# Substitutions in a nanobody against a spore coat protein U domain

The target is a spore coat protein U domain-containing protein from Alphaproteobacteria.

Target sequence: MRKYLLPIIAGAMAIGSTSAFALQASDNFQARITIQTSCIVTADDLDFGNVGVIVGGEAASANVDVNCSAGTAYTLSFDSASIVTSYNSSMVNGGSSVDYSAAISGGGGTGPATFTINGVLPNQVTPAAGIYTDNQTVYVNY

Starting nanobody, numbered sequentially along the chain: EVQLVESGGGVVQPGGSLRLSCVASRILVRDYPMAWYRQTPGNQRDWLATIFPKGDTLYADSVKGRFTVSRDNAKNTVYLQMNSLRPEDTALYYCRDIRDGYWGQGTLVTVSS

Predicted complex (target, then binder):
Amino acid sequence: MRKYLLPIIAGAMAIGSTSAFALQASDNFQARITIQTSCIVTADDLDFGNVGVIVGGEAASANVDVNCSAGTAYTLSFDSASIVTSYNSSMVNGGSSVDYSAAISGGGGTGPATFTINGVLPNQVTPAAGIYTDNQTVYVNY
Amino acid sequence: EVQLVESGGGVVQPGGSLRLSCVASRILVRDYPMAWYRQTPGNQRDWLATIFPKGDTLYADSVKGRFTVSRDNAKNTVYLQMNSLRPEDTALYYCRDIRDGYWGQGTLVTVSS
């Protein structure tokens, strides 16, 4: 909004006038932001810790923290096609392996939430001592 | 003194169904991973299924699709629904609190024609 203020030049009113004048020009601007639909996911490692002889049923848990933009509905999965919520796999060390199963607790949400990946070792022959690993991905689908 | 008491075992024909119960005292089944195992004479206990505090479940391959673990938190009870039973499912069935390692005394399931 642009306005011209003319100063009042009136000699007869100079002493009795309480008018304050400023010469000014103005323009408007818009502050804007675009918030995109987005999610952040952070997963802890699924760590069975130190295990001696595997007798079956050894369990571990990992947290999965999800934070999405407001109103964004989401689901969790182990695959990019958003279908798999449990799997069987093996942690490996060279030519040796340890079998395990994993599942996600809960199906999804719309706000900040912590979910759990749970794992179990089935009955199996215990391999040689060492550190066994398996790389996996958890997806937040929105 | 955690106590786990299994029940519901019995004699059933092949293809039949049974539902086992595990009633817990001095722990809440909603707070711990609770599991079912079975044992045949001369063998180690075999892990079958676990239900986790948030209700998700994992199964051994030998029983996946035939057995279902569940629980009723109000009754402090864990269940094992066993369908399509086979003679090789004949065993003593145990409930376990995984965190503290407590065992029940077992309930016998016999599958015979």

Every structure and change in binding described here is a computer prediction, not a measurement.

## Round 1: F to M at position 52

Substituting F to M at position 52, in the binder's CDR2, makes predicted affinity far lower. The original ring rests against target N118 and V120, both in a strand. With methionine, the nanobody cannot be placed reliably on the target, which suggests that a flexible hydrophobic chain is no substitute for a flat ring. The starting design remains the baseline.

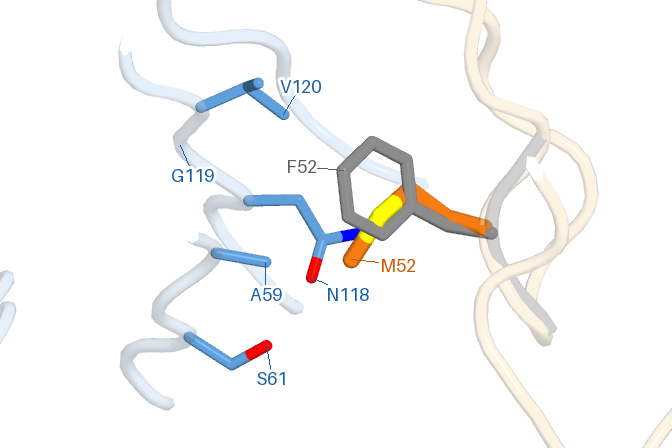
F to M at position 52, overlaid on the baseline pose, with the old side chain gray, the new one orange and target residues, including N118 and V120, blue. These views use one predicted model apiece and draw its polar contacts as dashes; the text goes by what most predictions agree on, which may be fewer bonds.

## Round 2: F to P at position 52

With F to P at position 52, predicted affinity is again far lower. No dependable binding mode emerges. Proline removes the ring that covers target N118 and V120 and restricts the backbone, so it may also distort CDR2. F52 stays.

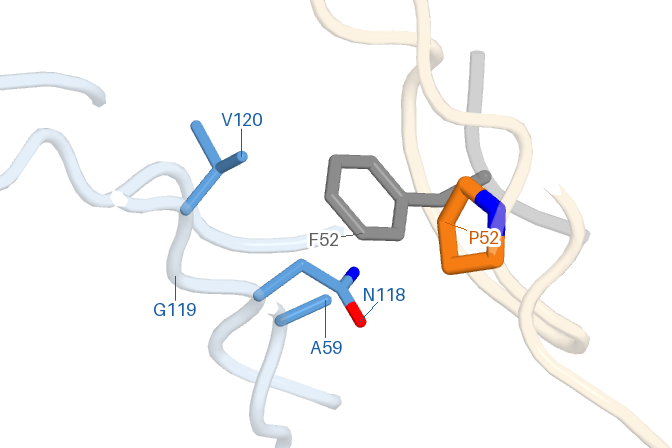
F to P at position 52, beside target A59, N118, G119 and V120.

## Round 3: K to G at position 54 and L to A at position 58

Two CDR2 substitutions, K to G at position 54 and L to A at position 58, together give much lower predicted affinity. In the baseline, binder K54 lies against target S105 and hydrogen-bonds to T116 and the T114 backbone. Binder L58 spans two target strand segments, S101 to A103 and G119 to V120. Trimming both side chains leaves the complex uncertain, and this round cannot divide the loss between them. Neither is kept.

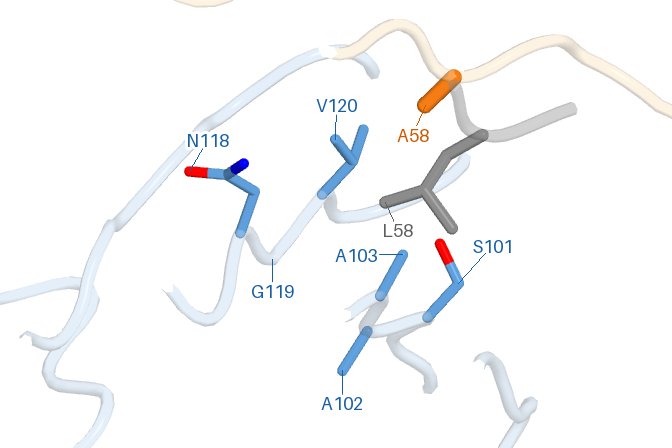
L to A at position 58, with target S101 to A103 and N118 to V120.

## Round 4: F to K at position 52

Changing F to K at position 52 lowers predicted affinity sharply. Lysine brings a flexible, charged chain to the spot where the ring meets target N118 and V120. Burying a charge beside valine is probably costly, though there is no trustworthy structure to confirm this. The baseline is unchanged.

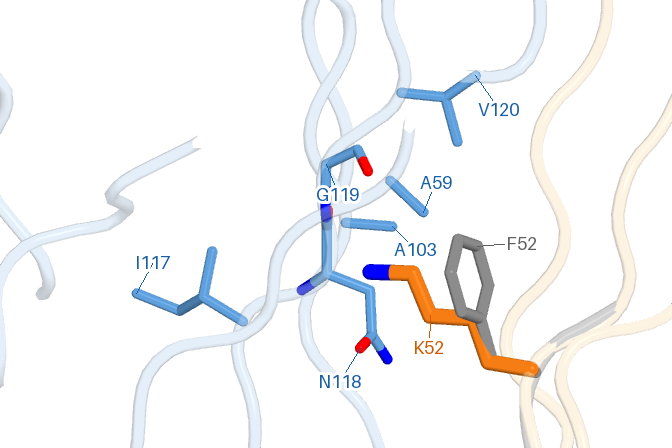
F to K at position 52, overlaid on the baseline pose near target A59, N118 and V120.

## Round 5: L to A at position 58

On its own, L to A at position 58 leaves predicted affinity far lower. Alanine is probably too short to cover the target patch of S101 to A103, G119 and V120, and the nanobody finds no convincing placement. This substitution is enough to produce a loss like that in round 3, so the effect of glycine at binder position 54 remains unknown. L58 is retained.

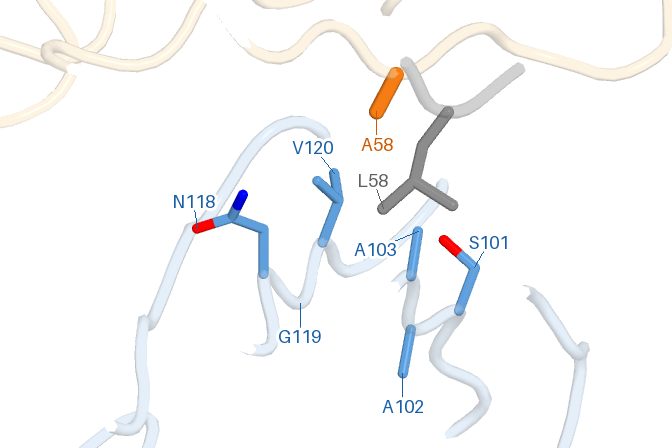
L to A at position 58, facing target S101, A102, A103, G119 and V120.

## Round 6: L to I at position 58 and I to V at position 98

Pairing L to I at position 58 with I to V at position 98, in CDR3, gives higher predicted affinity. Binder I58 keeps all of leucine's partners and adds target N118. Binder V98 only grazes target G57 and A59, as isoleucine does, while binder D56 loses its contact with target I104.

Isoleucine branches closer to the backbone and may fit this patch of mostly small residues better, but neither substitution is tested alone, so the gain belongs to the pair. Both enter the baseline.

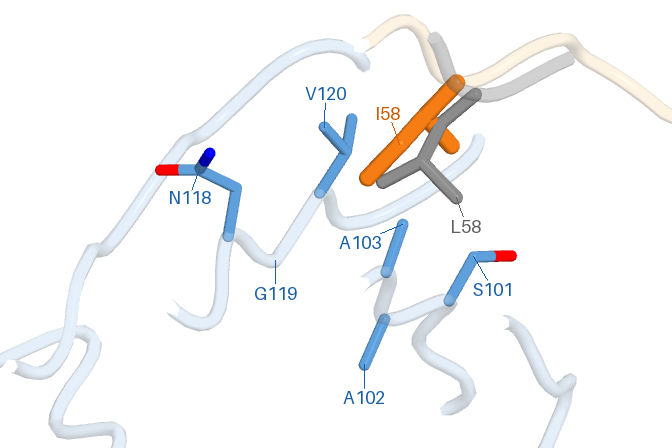
L to I at position 58, with target S101 to A103 and N118 to V120.

## Round 7: F to W at position 52

For F to W at position 52, predicted affinity is lower than for the new baseline. There, binder F52 touches target A59, N118 and V120. Tryptophan keeps only N118, and binder I58 loses target G119. An aromatic ring seems able to preserve the binding mode, but the larger one apparently sits less well. Phenylalanine stays.

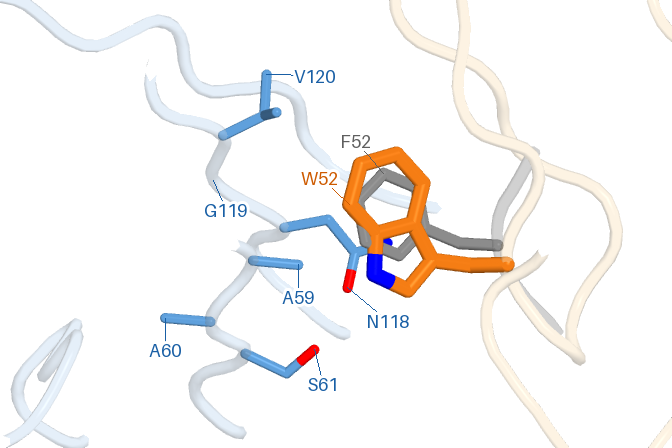
F to W at position 52, among target A59, S61, N118 and V120.

## Round 8: I to N at position 58

The substitution I to N at position 58 results in far lower predicted affinity. Asparagine is close to isoleucine in size, but its amide would have to shed water against a patch that includes target A102, A103 and V120. That mismatch may explain why no reliable complex is predicted. I58 remains.

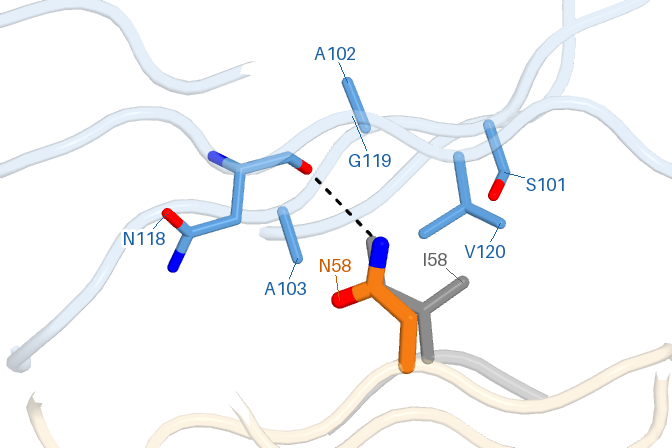
I to N at position 58, opposite target A102, A103, N118 and V120.

## Round 9: D to W at position 56 and I to N at position 58

Combining D to W at position 56 with I to N at position 58 also makes predicted affinity much lower. Binder D56, in CDR2, sits against target S105 and hydrogen-bonds to N118, and tryptophan replaces its small carboxylate with a bulky ring. The binding mode is unresolved. Since asparagine at binder position 58 already causes a large loss, tryptophan's share is unclear. Both are dropped.

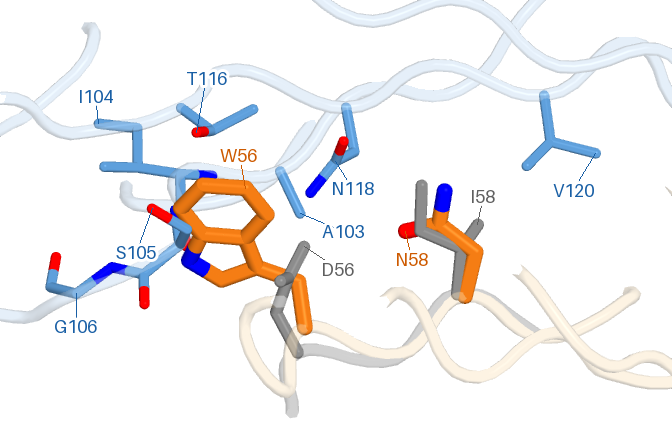
D to W at position 56 and I to N at position 58, overlaid on the baseline pose near target A103, S105, N118 and V120.

## Round 10: F to L at position 52 and D to H at position 56

With F to L at position 52 and D to H at position 56, predicted affinity falls far below the baseline. Leucine lacks the flat face that meets target A59, N118 and V120, and histidine changes the shape and charge of the group bonding to target N118. Either could be responsible, and the predicted complex is too uncertain to interpret. Neither is carried forward.

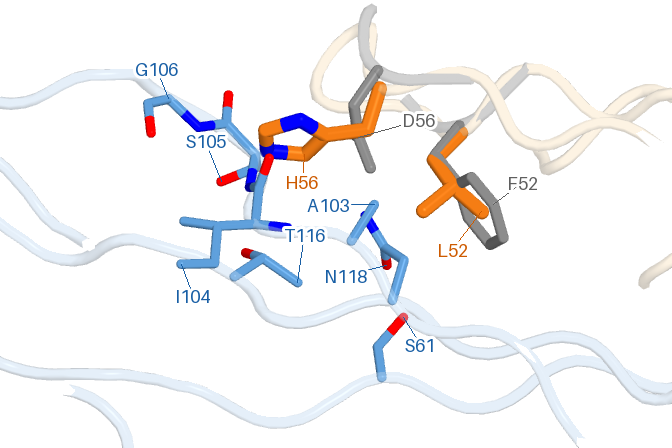
F to L at position 52 and D to H at position 56, overlaid on the baseline pose near target S61, S105, T116 and N118.

## Round 11: D to Y at position 56

The single substitution D to Y at position 56 yields far lower predicted affinity. The nanobody no longer settles into a credible orientation, so this position matters in its own right. The site beside target S105 and N118 probably suits a short hydrogen-bond acceptor better than a large ring. D56 is kept.

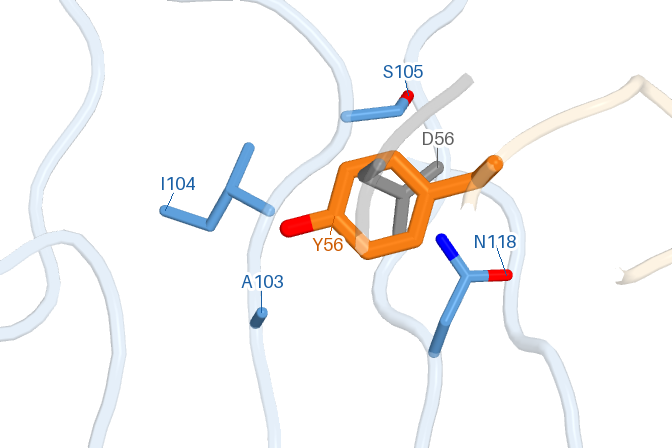
D to Y at position 56, beside target A103, I104, S105 and N118.

## Round 12: D to Y at position 31 and I to T at position 58

When D to Y at position 31 accompanies I to T at position 58, predicted affinity is much lower. Binder D31, in CDR1, has no consistent target partner, and the variant cannot be positioned with confidence. Threonine keeps isoleucine's branching but is smaller and more polar. Poorer coverage of target A102, A103 and V120 would fit the alanine and asparagine results, although the tyrosine may contribute. The baseline stands.

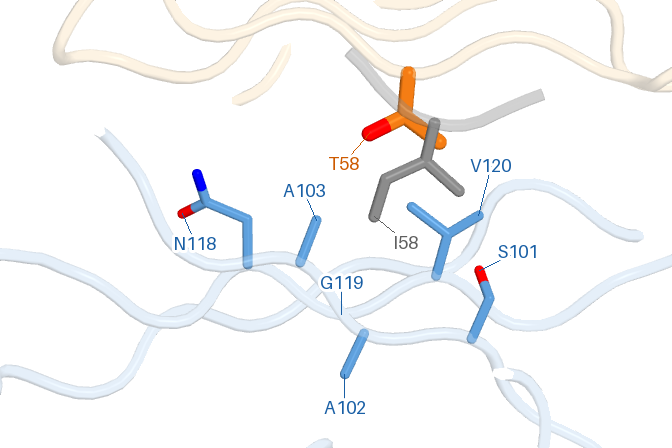
I to T at position 58, with target S101 to A103 and N118 to V120.

## Round 13: K to Y at position 54 and V to F at position 98

Together, K to Y at position 54 and V to F at position 98 lower predicted affinity. Binder Y54 touches target T116 but loses lysine's hydrogen bonds and its contact with S105. Binder F98 presses against target E58 and A59.

The nanobody also shifts. Its P33 gains target A59 and A60, and its Y37 gains V55. In exchange, its W47 leaves target V120 and P122, and its R45 loses the backbone hydrogen bond to N123. The new contacts apparently fail to repay those lost, and both substitutions are discarded.

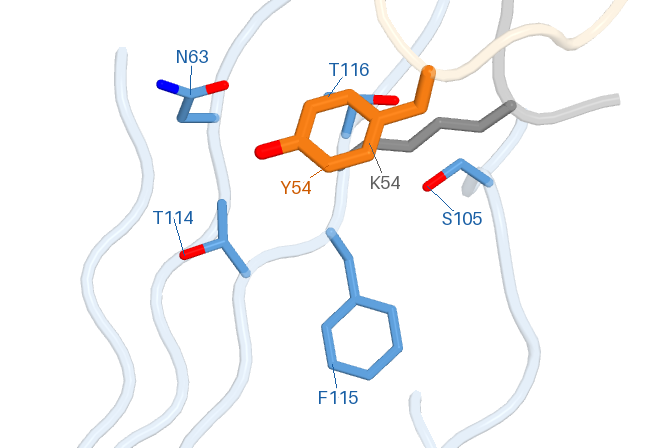
K to Y at position 54, near target S105, T114 and T116.

## Round 14: V to Y at position 98

After V to Y at position 98, predicted affinity is lower. Where valine only brushes the target, tyrosine lies against G57, E58 and A59 and hydrogen-bonds to the A59 backbone. Binder P33 also reaches target A59, but binder D61 loses its hydrogen bond to target N88. As in round 13, bulk here may add local contacts at a cost elsewhere. V98 stays.

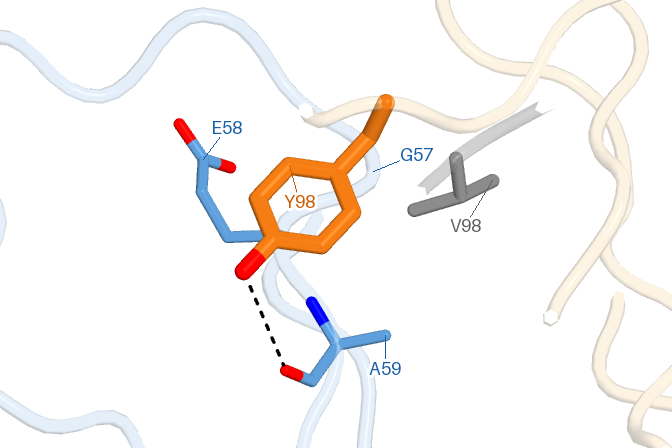
V to Y at position 98, alongside target G57, E58 and A59.

## Round 15: K to E at position 54

Substituting K to E at position 54 makes predicted affinity higher. Glutamate gives up lysine's hydrogen bond to the target T114 backbone but keeps the S105 contact and the bond to T116. It also nestles against target T116 and gains a hydrogen bond to N118. A carboxylate can accept bonds from both a threonine hydroxyl and an asparagine amide, which probably suits this polar strand better than lysine's donor-only amine. E54 joins the baseline.

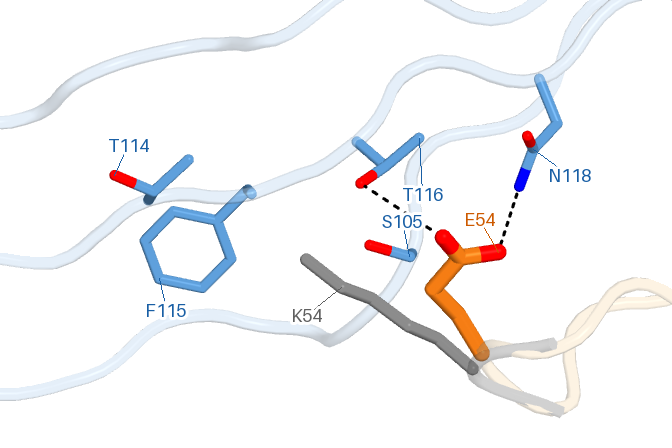
K to E at position 54, with target S105, T114, T116 and N118.

## Round 16: T to I at position 50

With T to I at position 50, in CDR2, predicted affinity is far lower. Threonine makes only glancing contact with target V120. Isoleucine engages it more fully, but binder F52 loses V120 and binder I58 loses target G119. The larger side chain seems to crowd its neighbors off their partners. T50 is retained.

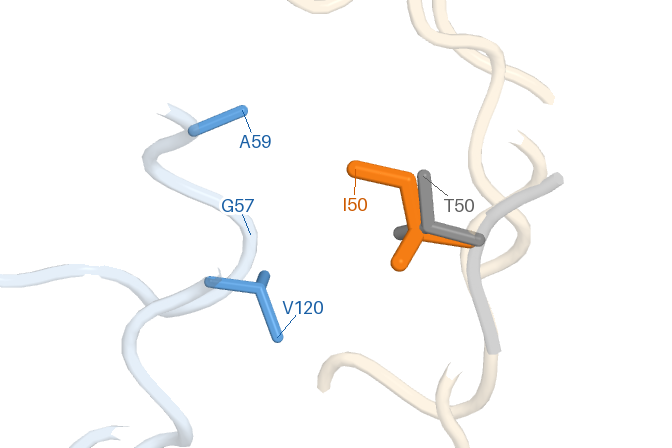
T to I at position 50, near target G57, A59 and V120.

## Round 17: Y to R at position 32

Changing Y to R at position 32, in CDR1, gives higher predicted affinity. Neither side chain touches the target consistently, so the contacts do not explain the gain. R32 enters the baseline.

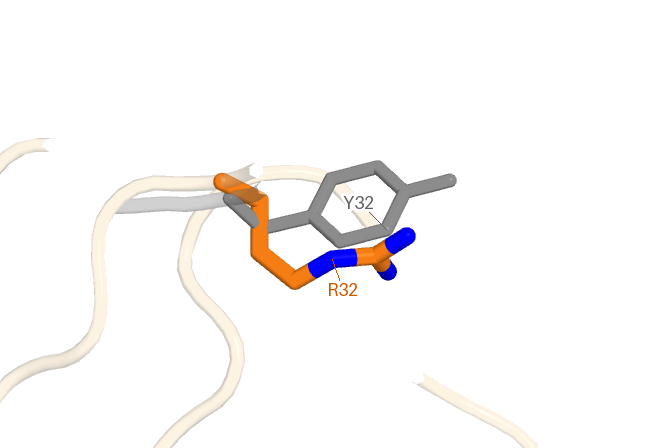
Y to R at position 32, with no target residue close enough to be drawn.

## Round 18: F to Q at position 52

For F to Q at position 52, predicted affinity is much lower. A flexible, polar side chain replaces the ring against target A59, N118 and V120, and no dependable complex results. This fits the apparent need for an aromatic face here, and F52 stays.

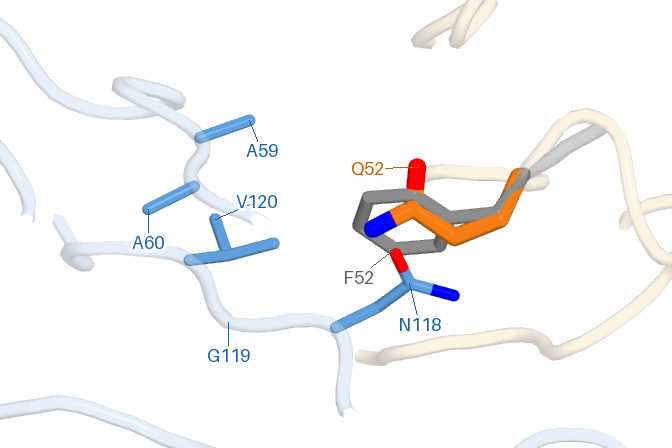
F to Q at position 52, overlaid on the baseline pose near target A59, N118 and V120.

## The resulting design and what the predictions favor

The best design is the baseline from round 17, carrying Y to R at position 32, K to E at position 54, L to I at position 58 and I to V at position 98. Its predicted affinity is far higher than that of the starting nanobody, and its interface is modelled with moderate confidence.

Final sequence: EVQLVESGGGVVQPGGSLRLSCVASRILVRDRPMAWYRQTPGNQRDWLATIFPEGDTIYADSVKGRFTVSRDNAKNTVYLQMNSLRPEDTALYYCRDVRDGYWGQGTLVTVSS

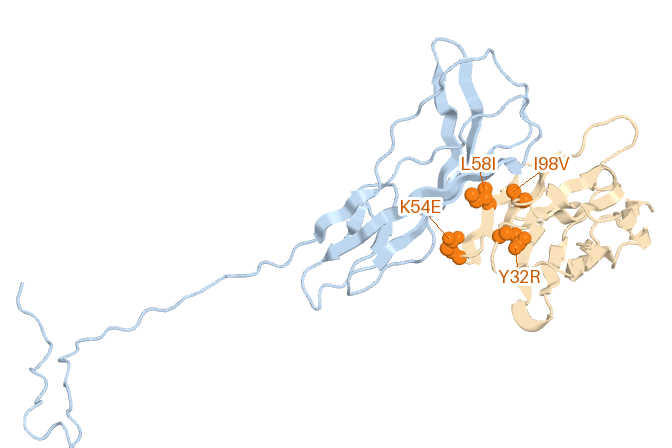
The whole final complex, with the target pale blue, the binder pale orange and the side chains that differ from the start as orange spheres.

The predictions favor a CDR2 that meets the target's strands with closely fitted hydrophobic side chains next to acidic hydrogen-bond acceptors. Binder position 52 does best with phenylalanine against target A59, N118 and V120. Position 58 suits a branched hydrophobic residue, isoleucine or leucine, across target S101 to A103, G119 and V120. Binder E54 and D56 serve the polar patch of target S105, T116 and N118.

The framework, never varied here, supplies the rest of the modelled interface: binder Y37, R45 and W47 hold the target loops around G56 and N123, and binder D61 bonds to target N88. Arginine is favored at binder position 32 for no evident structural reason.

On the binder, the predictions argue against replacing F52, putting a small or polar residue at 58, enlarging T50 to isoleucine, or placing aromatic bulk at 56 or 98. They favor preserving the existing fit over gaining contacts that disturb it.